A histidine, set beside an arginine on a helix, marks this site on small ribosomal subunit protein uS5 from the Parcubacteria group. The binder is a nanobody, numbered sequentially along its chain rather than by an antibody scheme. Every structure and binding outcome described here is computed, and none is measured.

Target sequence, possibly a single domain: MLGIRRVARVMAGGRRFNFSVCMVLGDKKGRVGVGLGKAADTQLAIEKASRAAKRHMITLDLTKTNSIKRNISAKYCASVVEIRPSPGRGLVAGSAVRSVLELAGVTDVTAKILSRSHNSINNARAAMKALSTIVKN

Starting nanobody: QVQLVESGGGLVQAEGSLRLSCLVSGDTSNALYMGWYRQAPGKQREFVARIFPNGKTQYADSVRGRFTISKDNSKKTLYLQMGSLQPEDTAVYYCRLDAFEDYWGQGTQVTVSS

Backbone model:
């Protein structure tokens, strides 16, 4: 069963409103995906984002305690994210990065957004990019 | 902007092998990974394989052990080595790059005869 969470909804202006929606899908057992959908209707944008997230899902190589084996980091556009093991402390993470890690079932890590960027979409994608370095074959 | 051009498709007998190539041009600095998808007649496009910038790979269960994805960064080329081909592998195969926008090639036909 896949959990789902919206991490961003952005309205682009002009003569017509368009929504960009970022969704995170995960099974809380090491599988997680992030997708973006764009549409004039919020529900359609959510459906598109959810399909994209499912298409992009990756499977993580987690420890037996659902943590990670080493420090990982990534940059995506202006967003820089660092994730490190922190045994016994549960999941310490904020905003979009927390949503990615929580739905992935990752715990006992501390994540920091090292950049000044508040772009939730890019922060979620930076987290996914960092996680892509610890994928299972 | 990114362009993807597939090649290497064709007709092959069951249990045969084929190697697909995808030439990549343009700015790929924001890419998360690259991969192959396929679409059989009357079916939805499905994931086949992907490769991450650090070389790690993932495969659909239906192709694990038979297909190998690889890349040659000096040639800007993504490969899919397909072995032990079966008629069920018949499809149009698409190269894909996952970035801010999804980039797709135009596809190359693979037909596996029995």

Initially, the binder's Y33, R50, R96 and D98 surround that histidine, target H56, while binder D102 forms a salt bridge with target R55. Mutations are always in the binder, and each step is compared with the running best.

Step 1, R to E at position 96 in CDR3, is predicted to strengthen binding and becomes the running best. The arginine hydrogen-bonds to target H56 but lies near the like-charged R55. Glutamate makes no persistent contact here, so the gain probably reflects relief of repulsion.

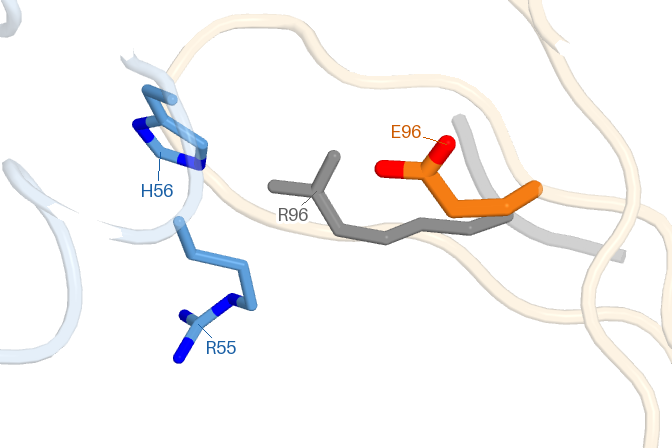
R to E at position 96 near target R55 and H56, with the old side chain gray, the new one orange and target residues blue. Throughout, dashed lines are the polar contacts of just the one model drawn; the description keeps to bonds found in a majority of the models.

Step 2, R to W at position 50 in CDR2, gives a large predicted loss and is dropped. The arginine only grazes target R55 and M57, and the tryptophan variant cannot be placed reliably. The rigid ring may be hard to accommodate in this background.

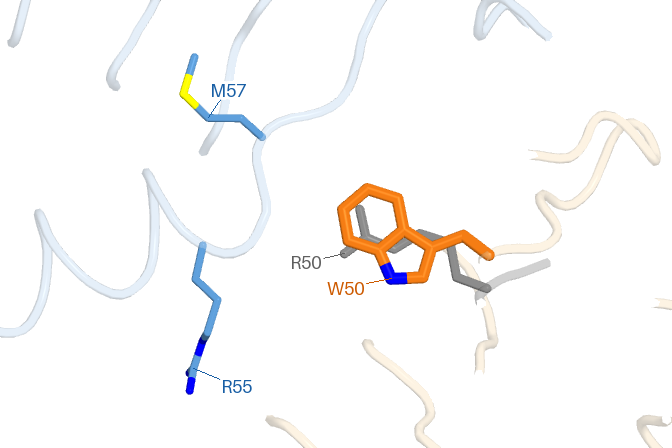
R to W at position 50, with target R55 and M57.

Step 3, L to Y at position 32 in CDR1, underperforms badly in silico and is discarded. Leucine rests against target M128 and S132, whereas tyrosine yields no dependable model of the complex. This helix surface may suit a compact, nonpolar side chain.

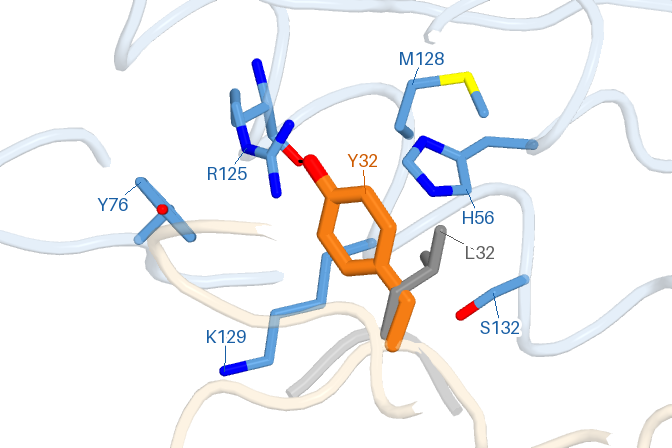
L to Y at position 32, with target residues including M128 and S132.

Step 4 combines Y to F at position 33 in CDR1 with R to W at position 50, and is rejected with a large predicted loss. Phenylalanine lacks the hydroxyl available for tyrosine's hydrogen bond to the target R55 backbone. The binding mode is uncertain, as with W50 alone, so the effect of F33 is unknown.

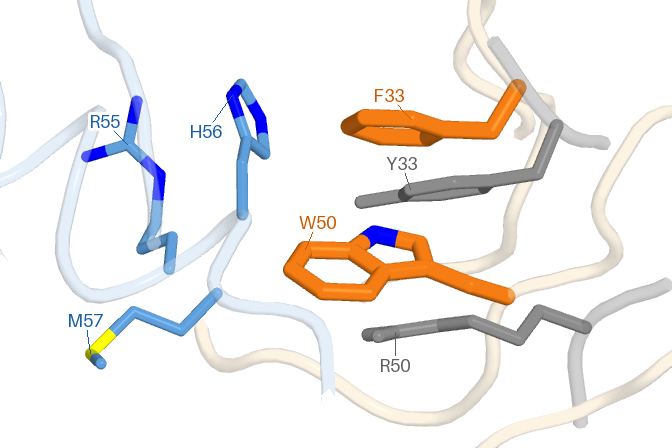
Y to F at position 33 and R to W at position 50, with target R55, H56 and M57.

Step 5, A to T at position 31 in CDR1, is predicted to weaken binding and is not kept. Alanine brushes target K129, while threonine has no lasting contact. Binder N30 trades a hydrogen bond to the target C77 backbone for one to K129, suggesting that the branched side chain disturbs the loop.

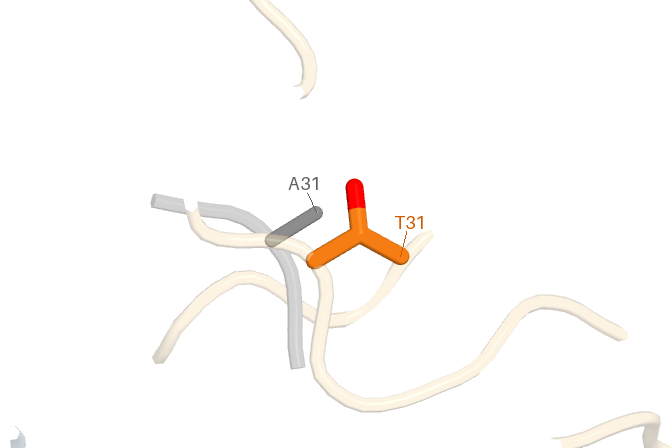
A to T at position 31, with no target residue close enough to draw.

Step 6, N to D at position 30 in CDR1, underperforms in silico and is set aside. Aspartate stays against target Y76 and gains a salt bridge with K129, but the hydrogen bond to the C77 backbone disappears, as does binder Y33's bond to target R55. The new charge pairing apparently fails to compensate.

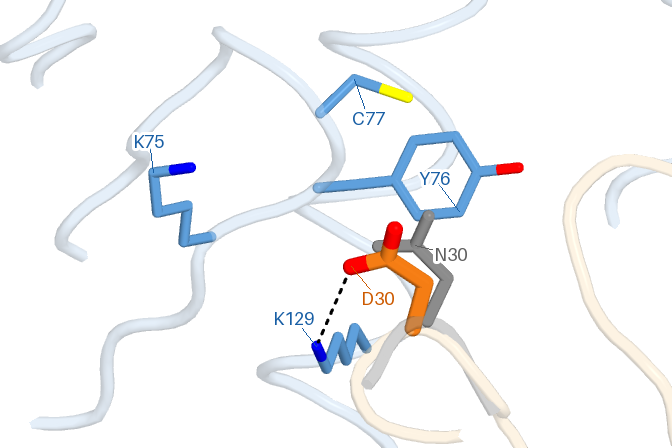
N to D at position 30, with target K75, Y76, C77 and K129.

Step 7 pairs R to W at position 50 with F to S at position 100 in CDR3, and outperforms the running best in silico, replacing it. Phenylalanine lies against target Y76, R125 and M128, whereas serine only skims L36, Y76 and R125. The binder repositions, and tryptophan spreads over target R55, H56, M57 and I58, far beyond the arginine's light contact. Since W50 alone loses, the smaller residue at 100 may permit this fit, although serine is not tested alone.

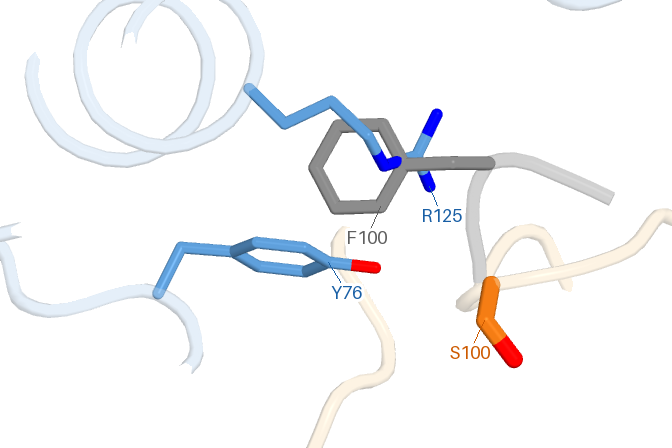
F to S at position 100, with target Y76 and R125 and the old binder overlaid on the new pose.

Step 8, Q to N at position 58 in CDR2 with A to K at position 99 in CDR3, is predicted to weaken binding sharply and is dropped. Glutamine hydrogen-bonds to the target backbone at T59 and K136, and alanine's backbone bonds to target R125. The variant has no trustworthy placement. Shorter reach at 58 or positive charge near R125 could be responsible.

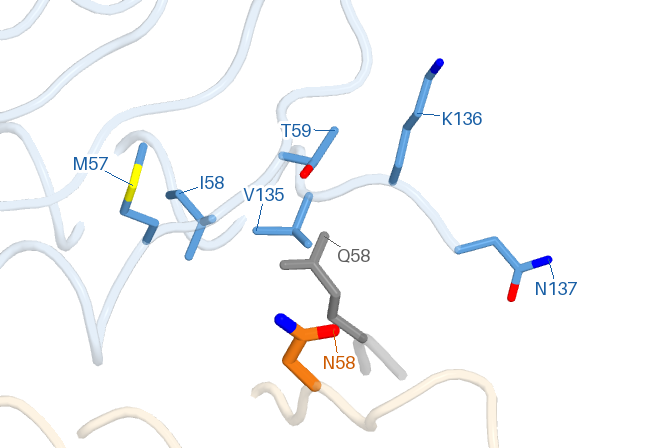
Q to N at position 58, with target residues including T59 and K136.

Step 9, F to Y at position 52 in CDR2, brings a large predicted loss and is discarded. Phenylalanine sits against target I58, S132 and V135, while tyrosine leaves the complex unresolved. This largely nonpolar patch may have no room or partner for a hydroxyl.

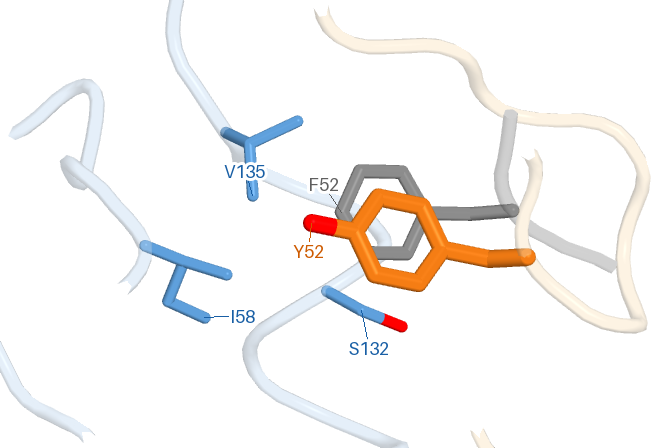
F to Y at position 52, with target I58, S132 and V135.

Step 10, N to S at position 54 in CDR2, gives a large predicted gain and becomes the running best. Asparagine leans on target T133, whereas serine makes only glancing contact with S132 and T133. A smaller residue may ease crowding against the helix, but the contacts do not explain so large a change.

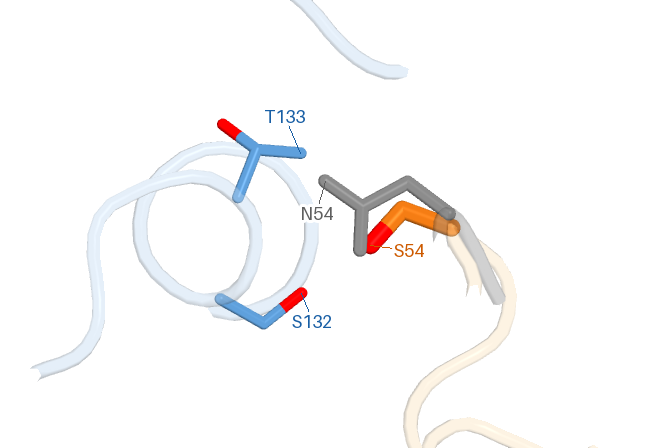
N to S at position 54, with target S132 and T133.

Step 11, S to F at position 100 with D to G at position 102, both in CDR3, underperforms heavily in silico and is rejected. Unlike serine, phenylalanine reaches target C22, V34, G35 and I121. Glycine, however, gives up aspartate's salt bridge with target R55, and binder N30 and Y33 lose hydrogen bonds. The mutations cannot be judged separately, but the added hydrophobic contact brings no net benefit.

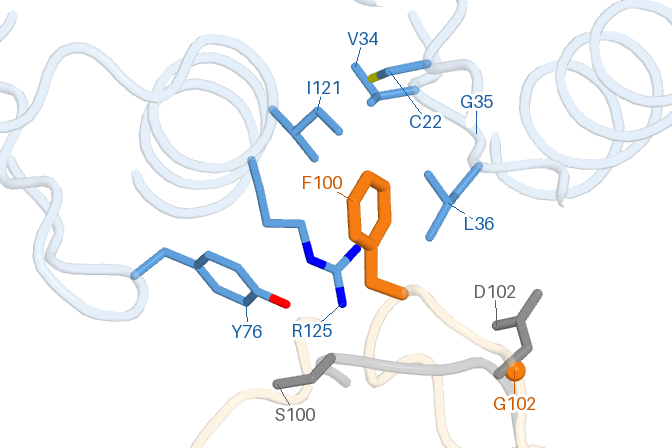
S to F at position 100 and D to G at position 102, with target residues including V34, L36 and I121 and the old binder overlaid on the new pose.

Step 12, T to Y at position 57 in CDR2 with A to D at position 99, produces a large predicted loss and is not kept. Tyrosine replaces threonine's hydrogen bond to target N137 with simple packing. Aspartate loses alanine's backbone bond to target R125 and, despite its complementary charge, forms no salt bridge. Either change could account for the result.

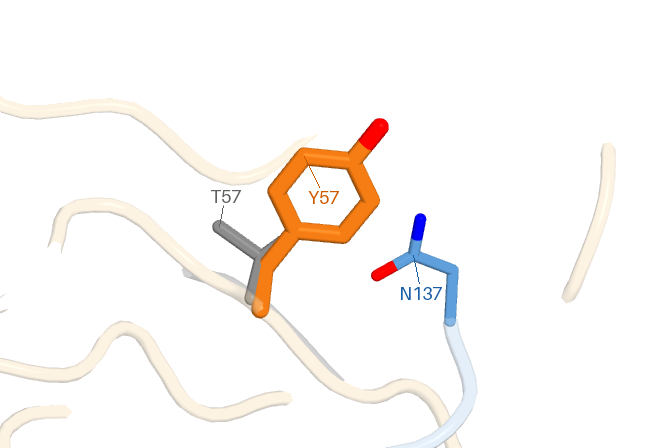
T to Y at position 57, with target N137.

Step 13, L to M at position 32, is predicted to weaken binding greatly and is dropped. Leucine now lies against target R125 and K129, and methionine extends this to Y76 and M128. However, binder N30 and Y33 lose their hydrogen bonds with target Y76 and H56, so the longer chain may displace CDR1.

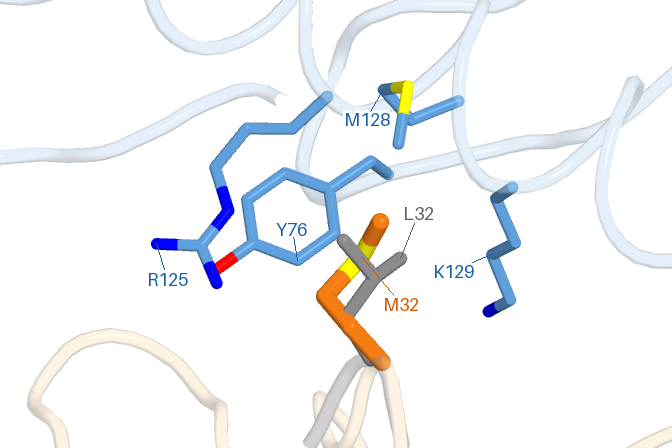
L to M at position 32, with target Y76, R125, M128 and K129.

Step 14, L to Q at position 32, underperforms markedly in silico and is discarded. Glutamine hydrogen-bonds to the target R125 backbone and meets Y76, but gives up leucine's contact with K129. Binder N30 again loses its bond to target Y76. Together with tyrosine and methionine, this suggests that leucine's compact, branched shape matters.

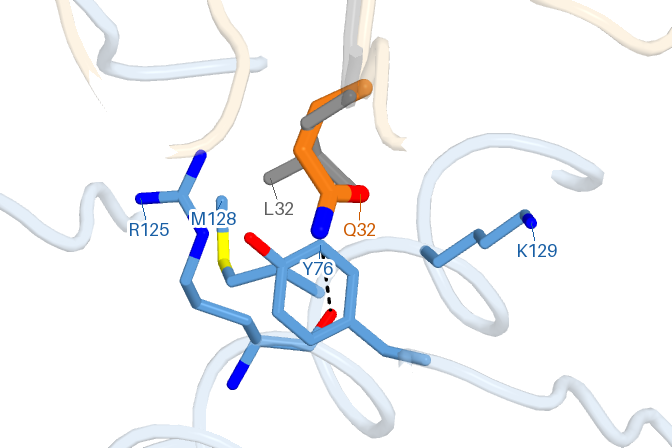
L to Q at position 32, with target Y76, R125, M128 and K129.

Step 15, K to T at position 56 in CDR2, results in a large predicted loss and is rejected. Lysine lies along target T133 and V135, and with threonine no convincing complex emerges. The short side chain probably cannot cover the same surface.

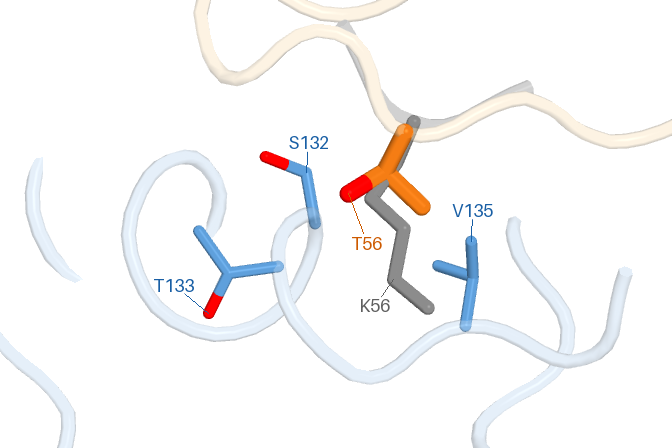
K to T at position 56, with target S132, T133 and V135.

Step 16, Y to Q at position 33 with S to L at position 100, performs about the same in silico, so the running best stands. Tyrosine contacts target H56 and I58 and bonds to the H56 backbone, whereas glutamine scarcely reaches H56. Leucine meets target Y76 more fully than serine does. The effects may cancel, or both may be small.

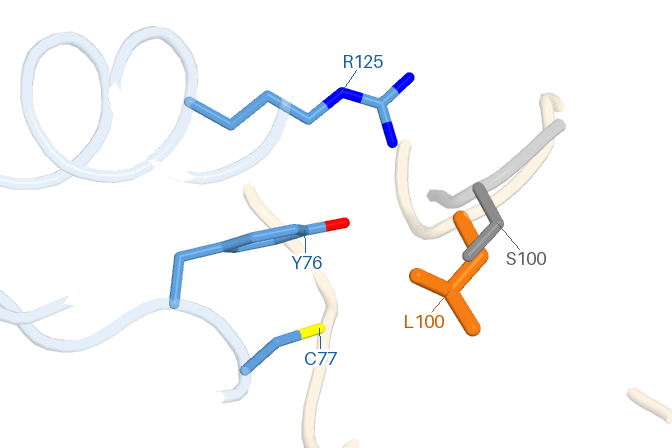
S to L at position 100, with target Y76, C77 and R125.

Step 17, F to L at position 52, is predicted to weaken binding and is set aside. Leucine retains phenylalanine's contact with target V135 but loses I58 and S132, and binder Y33, Y37 and T57 lose hydrogen bonds. Since tyrosine also loses, the patch appears to prefer an aromatic ring without a polar tip.

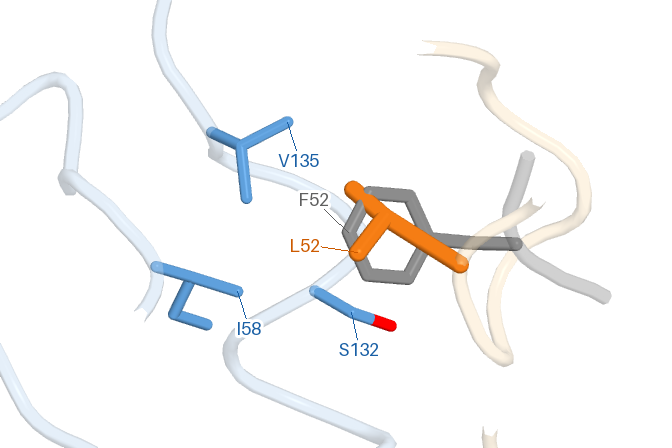
F to L at position 52, with target I58, S132 and V135.

The best design overall comes from step 10 and carries W50, S54, E96 and S100. Its interface is modelled with confidence, and it far outperforms the starting nanobody in silico.

Final sequence: QVQLVESGGGLVQAEGSLRLSCLVSGDTSNALYMGWYRQAPGKQREFVAWIFPSGKTQYADSVRGRFTISKDNSKKTLYLQMGSLQPEDTAVYYCELDASEDYWGQGTQVTVSS

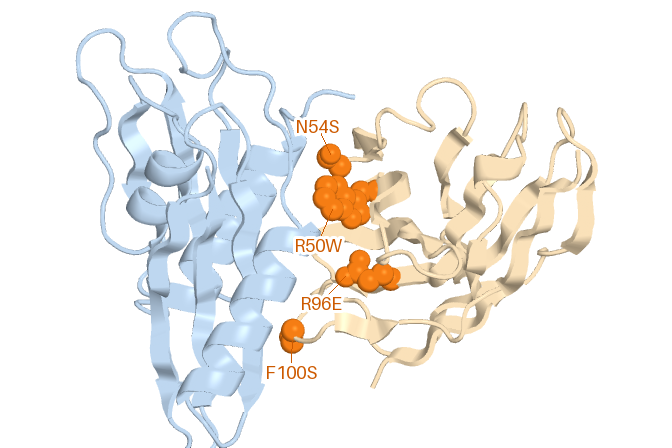
The final complex, with the target pale blue, the binder pale orange and side chains that differ from the start as orange spheres.

Around target R55 and H56, the predictions favor acidic partners, with binder E96 hydrogen-bonding to H56 and D102 pairing with R55. Binder Y33 and Y37 bond to the backbone there, though Y33 may be replaceable. Across target H56 to I58 they favor binder W50, which helps only when introduced with S100. The nonpolar patch at target I58 and V135 suits phenylalanine at binder position 52, flanked by a small serine at 54 and a long lysine at 56. Target R125 and K129 suit leucine at position 32, with binder D98 supplying a salt bridge to R125. At the edges, binder N30, T57, Q58 and A99 provide hydrogen bonds that appear worth preserving.

The predictions disfavor positive charge at position 96, longer or more polar residues at 32, branching at 31, a hydroxyl or a smaller side chain at 52, and shortening at 56. They also disfavor extra packing or salt bridges gained at the cost of CDR1's hydrogen bonds with the target backbone.